# Substitutions in a minibinder against an endo-beta-N-acetylglucosaminidase

The target is the mannosyl-glycoprotein endo-beta-N-acetylglucosaminidase of Dielma fastidiosa.

Target sequence: MSSAETRIDENHTPLDAISSRLTPLSGLEFYEMATDYGIDASFALATWAWETGWGTSELWLNSNNPAGITCGDVYCSYDSQKQGLQAMFNLMRYYVNELGRNTVASVREKWSESEDAEMIVQIMEEIHGPNKSS

Starting binder sequence: MRIADLSREERKELSRTLQARDKAKGITDQSERNEVTKLHLIRNGLLEGDPDEAEERYLRRQRAR

Predicted structure:
């Protein structure tokens, strides 16, 4: 069940759900990163998809930045997509472990400052593979 | 799922096409840009989904603004 109160502070999303979707890197590598950082893989994937326009943004393609992560007054630039994703997961882990933000809503409130948690939830539902098209 | 089949260079070409669309239509809001992008990808078979539902959802959000 995906809602804005869904816990994201450990991975509850199976590899099959992730590997059947559009992912940065391989589905296996993305799944393993999520597990290693203690973050729900569907939440992380939904965040990447929303922030990068499903991988089409210039920030992702040219600067390897998967989520609009800022370095001071500018967007961060990373040497590889893997390094950008590691920075994203590390920031998510910081929110969970240091700020106590362990749900979709609580993370997105700080992350985005806009009210976009419902968009993240919708994408997470799509990743978990409910019936297509309602 | 079809976008996953694109090479990095093909994705960059797609990105330039979408940027041209955004400029021509005056789309500057990132959330609006992402929703129009999702609709485009679904309509062209690059992302799984129902294009009629995606269009309806996009239009509903625009009316709520």

All structures and binding changes described here are computational predictions, not experimental observations.

## Step 1: E53K

The starting binder is the first template. Its E53, in helix 3, makes no steady contact with the target, and lysine reverses its charge. Predicted affinity is essentially unchanged, so the template stays. K53 finds no lasting partner either, which probably explains why the charge matters so little.

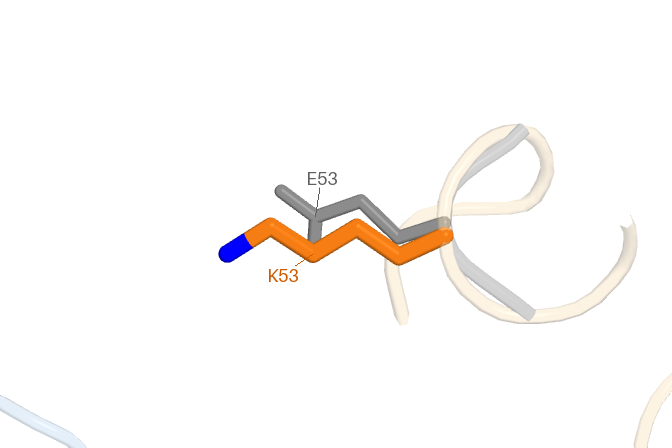
E53K, with the old binder laid onto the new pose and no target residue near enough to draw; close-ups show the old side chain in gray, the new in orange and target residues in blue. Throughout, dashed lines are the polar contacts of just the one model drawn; the text goes by what most predictions agree on, which may be fewer bonds.

## Step 2: R11F

Binder R11, in helix 1, packs against target L61. With phenylalanine in its place, predicted affinity falls. The variant cannot be placed on the target with confidence, so its contacts are unknown. A rigid ring may fit poorly where a flexible, charged chain lay.

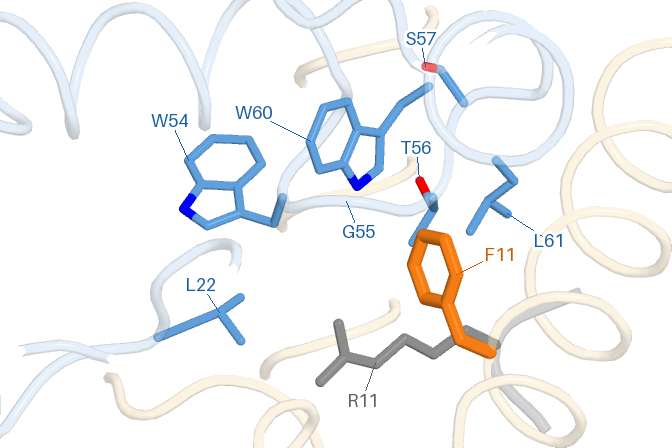
R11F laid onto the template's pose, with target residues including W54, G55, T56 and L61.

## Step 3: R57K

In helix 3, binder R57 rests on target Q122. Exchanging it for lysine has no clear predicted effect, and arginine stays. K57 only grazes target E126, but it remains long and positive, which may be enough here.

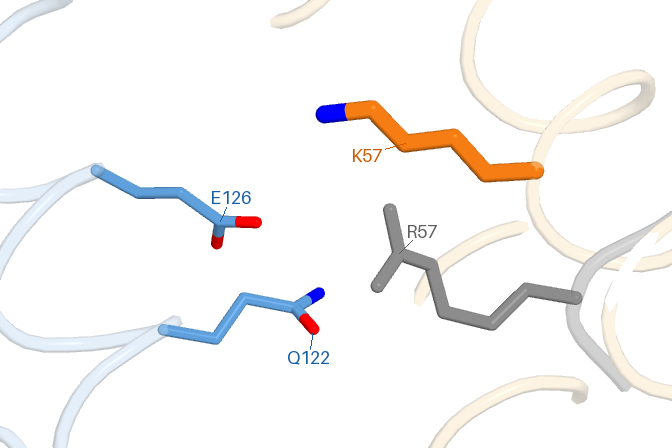
R57K beside target Q122 and E126.

## Step 4: L14R

Binder L14, in helix 1, lies against T56 in a target loop. Arginine at this position gives a predicted loss. No reliable pose emerges, but a long, charged side chain is plausibly a poor replacement for leucine's compact nonpolar surface.

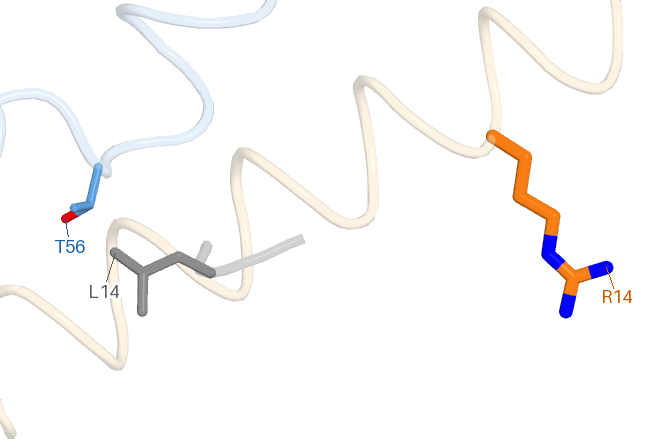
L14R laid onto the template's pose, with target T56.

## Step 5: L14Y

The same leucine, still packed on target T56, now becomes tyrosine. The predicted effect is negative, and the binding mode is again uncertain. Arginine and tyrosine are both larger and more polar than leucine, so the two results suggest a preference for a modest aliphatic side chain.

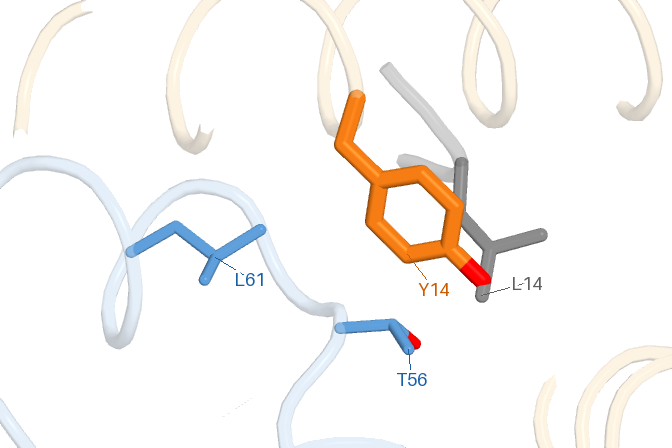
L14Y with target T56 and L61.

## Step 6: N34L

Binder N34, in helix 2, packs on target W50 and hydrogen-bonds to its backbone. The leucine variant is inferior by the computed score and has no dependable pose. Leucine is close to asparagine in size but cannot hydrogen-bond through its side chain, so this position may need a polar group.

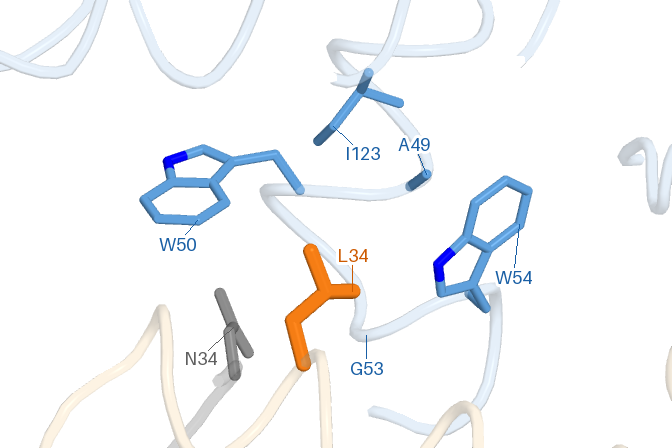
N34L among target A49, W50, G53, W54 and I123.

## Step 7: R8M

In helix 1, binder R8 donates a hydrogen bond to the backbone of target L61. When methionine replaces it, predicted affinity rises, and the variant becomes the template. M8 packs against L61 instead. An exposed hydrogen bond competes with water and often contributes little, so nonpolar contact with the leucine may be worth more.

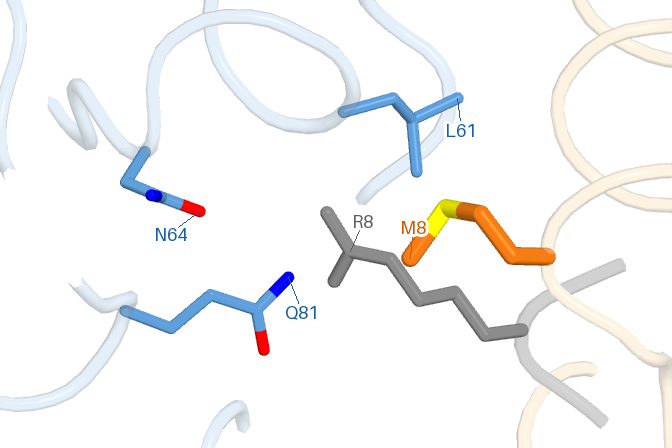
R8M with target L61, N64 and Q81.

## Step 8: K12M

One helical turn along, binder K12 packs on target L61 and hydrogen-bonds to target N62. Methionine here produces a large predicted loss, and the template keeps lysine. The variant's placement is unreliable, although losing the amino group that bonds to N62 is a possible cause. A substitution that helps one neighbor of L61 need not help another.

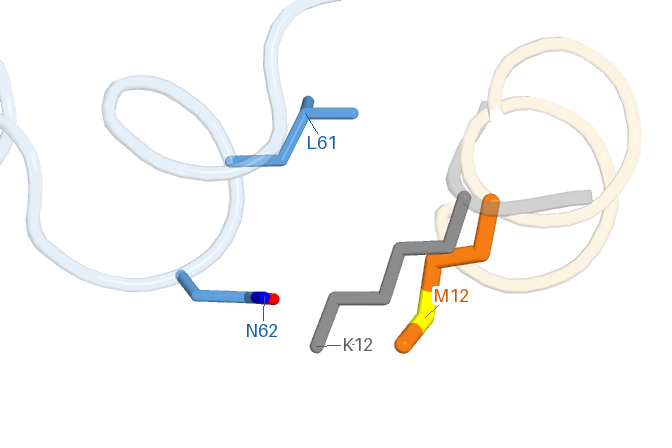
K12M laid onto the template's pose, with target L61 and N62.

## Step 9: S31F

Binder S31, in helix 2, sits against target W50. Predicted affinity falls when it becomes phenylalanine, and no trustworthy pose is found. Aromatic rings can stack well on tryptophan, but a site that accommodates serine may lack room for one.

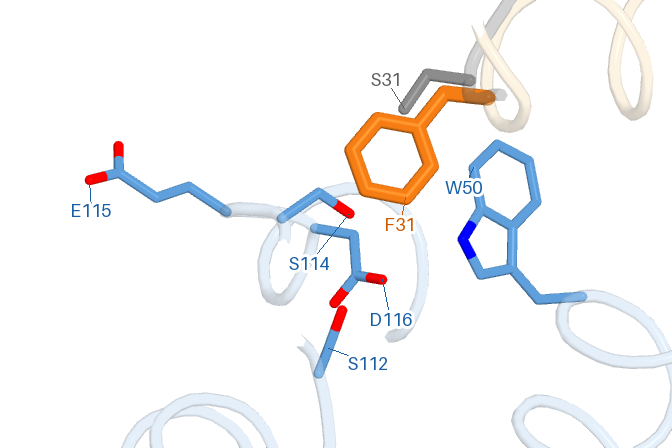
S31F laid onto the template's pose, with target W50, S112, S114, E115 and D116.

## Step 10: K38R

Binder K38, in helix 2, packs on target W54 and forms a salt bridge with target E126. Arginine brings a predicted gain, and the template now carries R8M/K38R.

R38 packs on target W50, W54 and M119, without the salt bridge. Its broad, flat guanidinium group probably suits these aromatic and sulfur-containing side chains better than lysine's small tip does. The pose also shifts. Binder I3 moves from target L22 to W54, binder A4 takes up L22, and binder R11 meets target G55. Binder K12 and S31 lose their packing on target L61 and W50, respectively. The gain may therefore reflect the whole rearrangement.

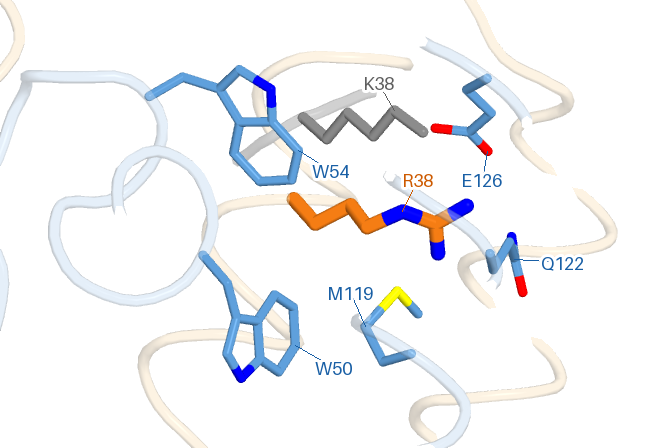
K38R with target W50, W54, M119, Q122 and E126.

## Step 11: S31L

In the new template, binder S31 only brushes target S114. Substituting leucine has a negative predicted effect, so serine stays.

L31 does pack on target W50, but the binder shifts. Earlier contacts return, from binder I3 to target L22, K12 to L61, and N34 to the W50 backbone. Meanwhile binder A4, R11 and S15 lose their packing on target L22, G55 and T56. Together with S31F, this suggests that bulk at position 31 interferes with how the binder sits, even when it adds a local contact.

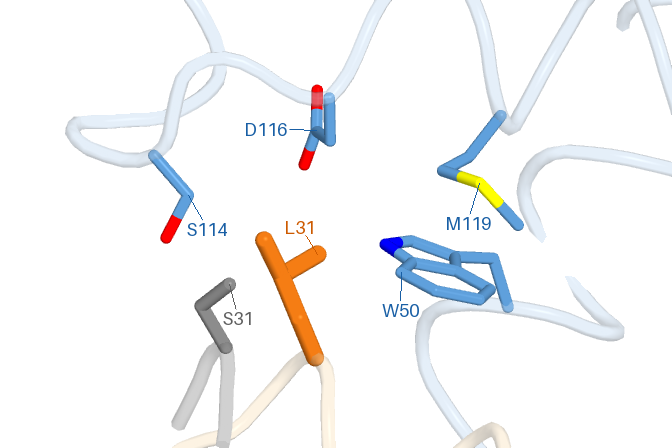
S31L with target W50, S114, D116 and M119.

## Step 12: R57A

Binder R57 now packs on target M119. Cutting it back to alanine makes predicted affinity fall sharply. A57 scarcely reaches target Q122. Binder N34 regains its bond to the W50 backbone, but binder A4, R11 and S15 again lose their packing. The long side chain in helix 3 may help to position distant parts of the interface.

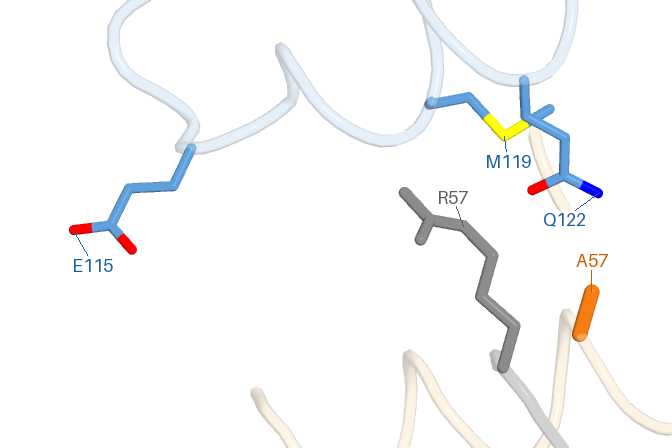
R57A with target E115, M119 and Q122.

## Step 13: R38A

Binder R38, which lies against target W50, W54 and M119, is likewise trimmed to alanine. The predicted loss is large. Of those partners, A38 keeps only W54. Binder N34 bonds to the W50 backbone and binder T37 packs on target G53, evidently without compensating. The order at position 38, arginine above both lysine and alanine, suggests that reach and a broad end group both count.

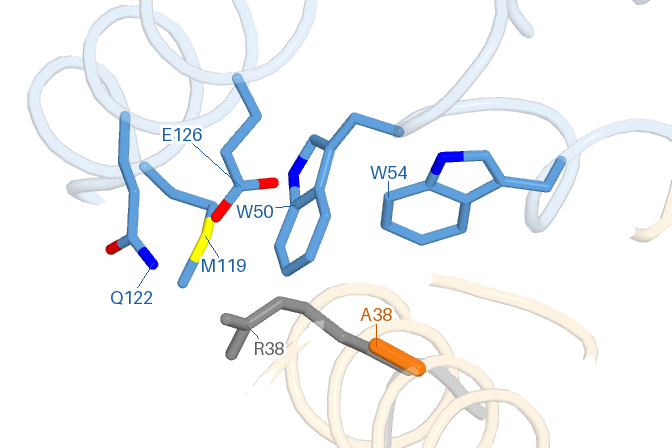
R38A with target W50, W54, M119, Q122 and E126.

## Step 14: L47E

L47, in a binder loop, packs on target W54. The glutamate variant is far inferior by the computed score, and its position on the target is unresolved. A carboxylate pressed against tryptophan would give up water without gaining a countercharge, a likely reason to keep this residue nonpolar.

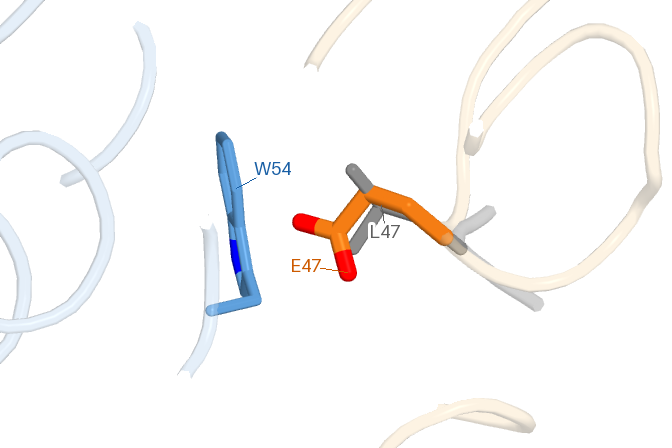
L47E laid onto the template's pose, with target W54.

## Step 15: R57E

Glutamate reverses the charge of binder R57, the residue resting on target M119. Predicted affinity falls steeply. E57 makes only glancing contact with target M119 and Q122, while binder N34 bonds to the W50 backbone and binder T37 meets target G53.

Lysine is tolerated here in an earlier template, whereas alanine and glutamate are costly in this one. Length and positive charge may both matter, especially with the acidic target residues E115 and E126 in the vicinity.

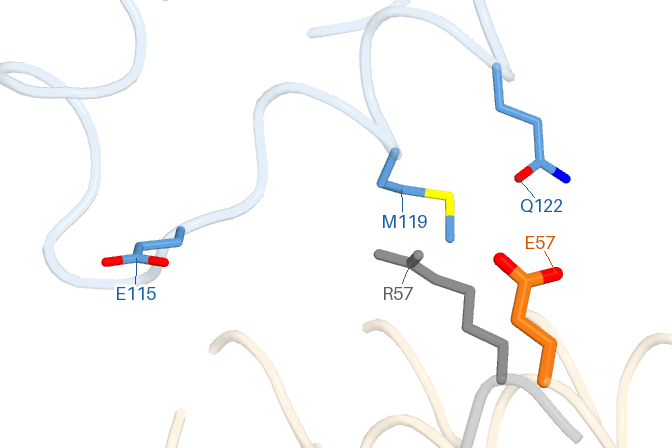
R57E with target E115, M119 and Q122.

## Step 16: L41V

Binder L41, in helix 2, is another partner of target W54. Shortening it to valine has a strongly negative predicted effect. V41 holds no steady target contact, and the pose shifts, separating binder A4 from target L22, R11 from G55, and R38 from M119. Nonpolar character alone appears insufficient: valine probably lacks the reach, and it is also less favorable in a helix.

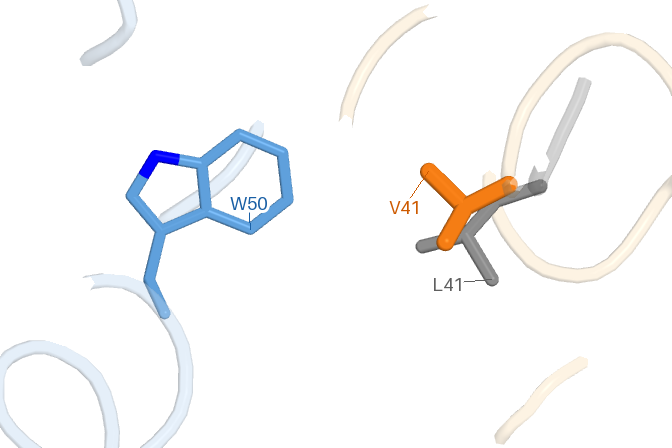
L41V, with the old binder laid onto the new pose and target W50 drawn.

## Step 17: N34K

In the current template, binder N34 packs on target W50 without the backbone hydrogen bond. Lysine gives a large predicted gain and is carried forward.

K34 packs on target W50 and E51 and forms a salt bridge with E51. Its hydrocarbon stem can lie along the tryptophan while its amino group reaches the carboxylate, a pairing that the leucine tried earlier cannot offer. Target R108 places a like charge nearby, but any repulsion seems to be outweighed.

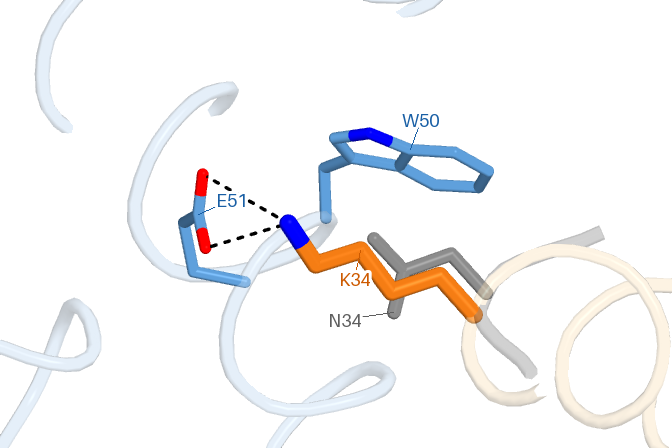
N34K with target W50 and E51.

## The resulting design

The best design is R8M/N34K/K38R. It is far superior to the starting binder by the computed score, and its interface is predicted with confidence.

Final binder sequence: MRIADLSMEERKELSRTLQARDKAKGITDQSERKEVTRLHLIRNGLLEGDPDEAEERYLRRQRAR

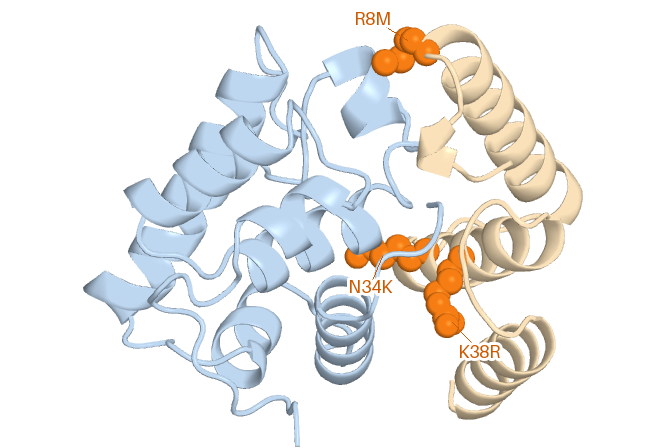
The whole final complex, with the target in pale blue, the binder in pale orange and the side chains that differ from the start as orange spheres.

## What the predictions favor against this target

The modelled interface centers on target W50 and W54. The predictions favor lysine at binder position 34, spanning W50 and E51, and arginine at 38, lying against both tryptophans and M119. At binder positions 41 and 47 they favor leucine, long and nonpolar enough to cover W54.

On either side, binder position 14 appears to need a compact aliphatic residue against target T56, and position 57 a long, positive one near target M119. Methionine is preferred to arginine at binder position 8, although its contact with target L61 is absent from the final model. Binder R11 and K12 are best retained, on the evidence of a single substitution each. Other final contacts, including binder I3 with target L22 and W54, S15 with T56, and Q19 with E58, remain untested.

The predictions disfavor bulk at binder positions 14 and 31, an aromatic ring at 11, leucine at 34, shortened side chains at 38, 41 and 57, and negative charge at 47 and 57. Above all, they favor long, positive side chains that pack along the target's tryptophans while the neighboring leucines stay in place.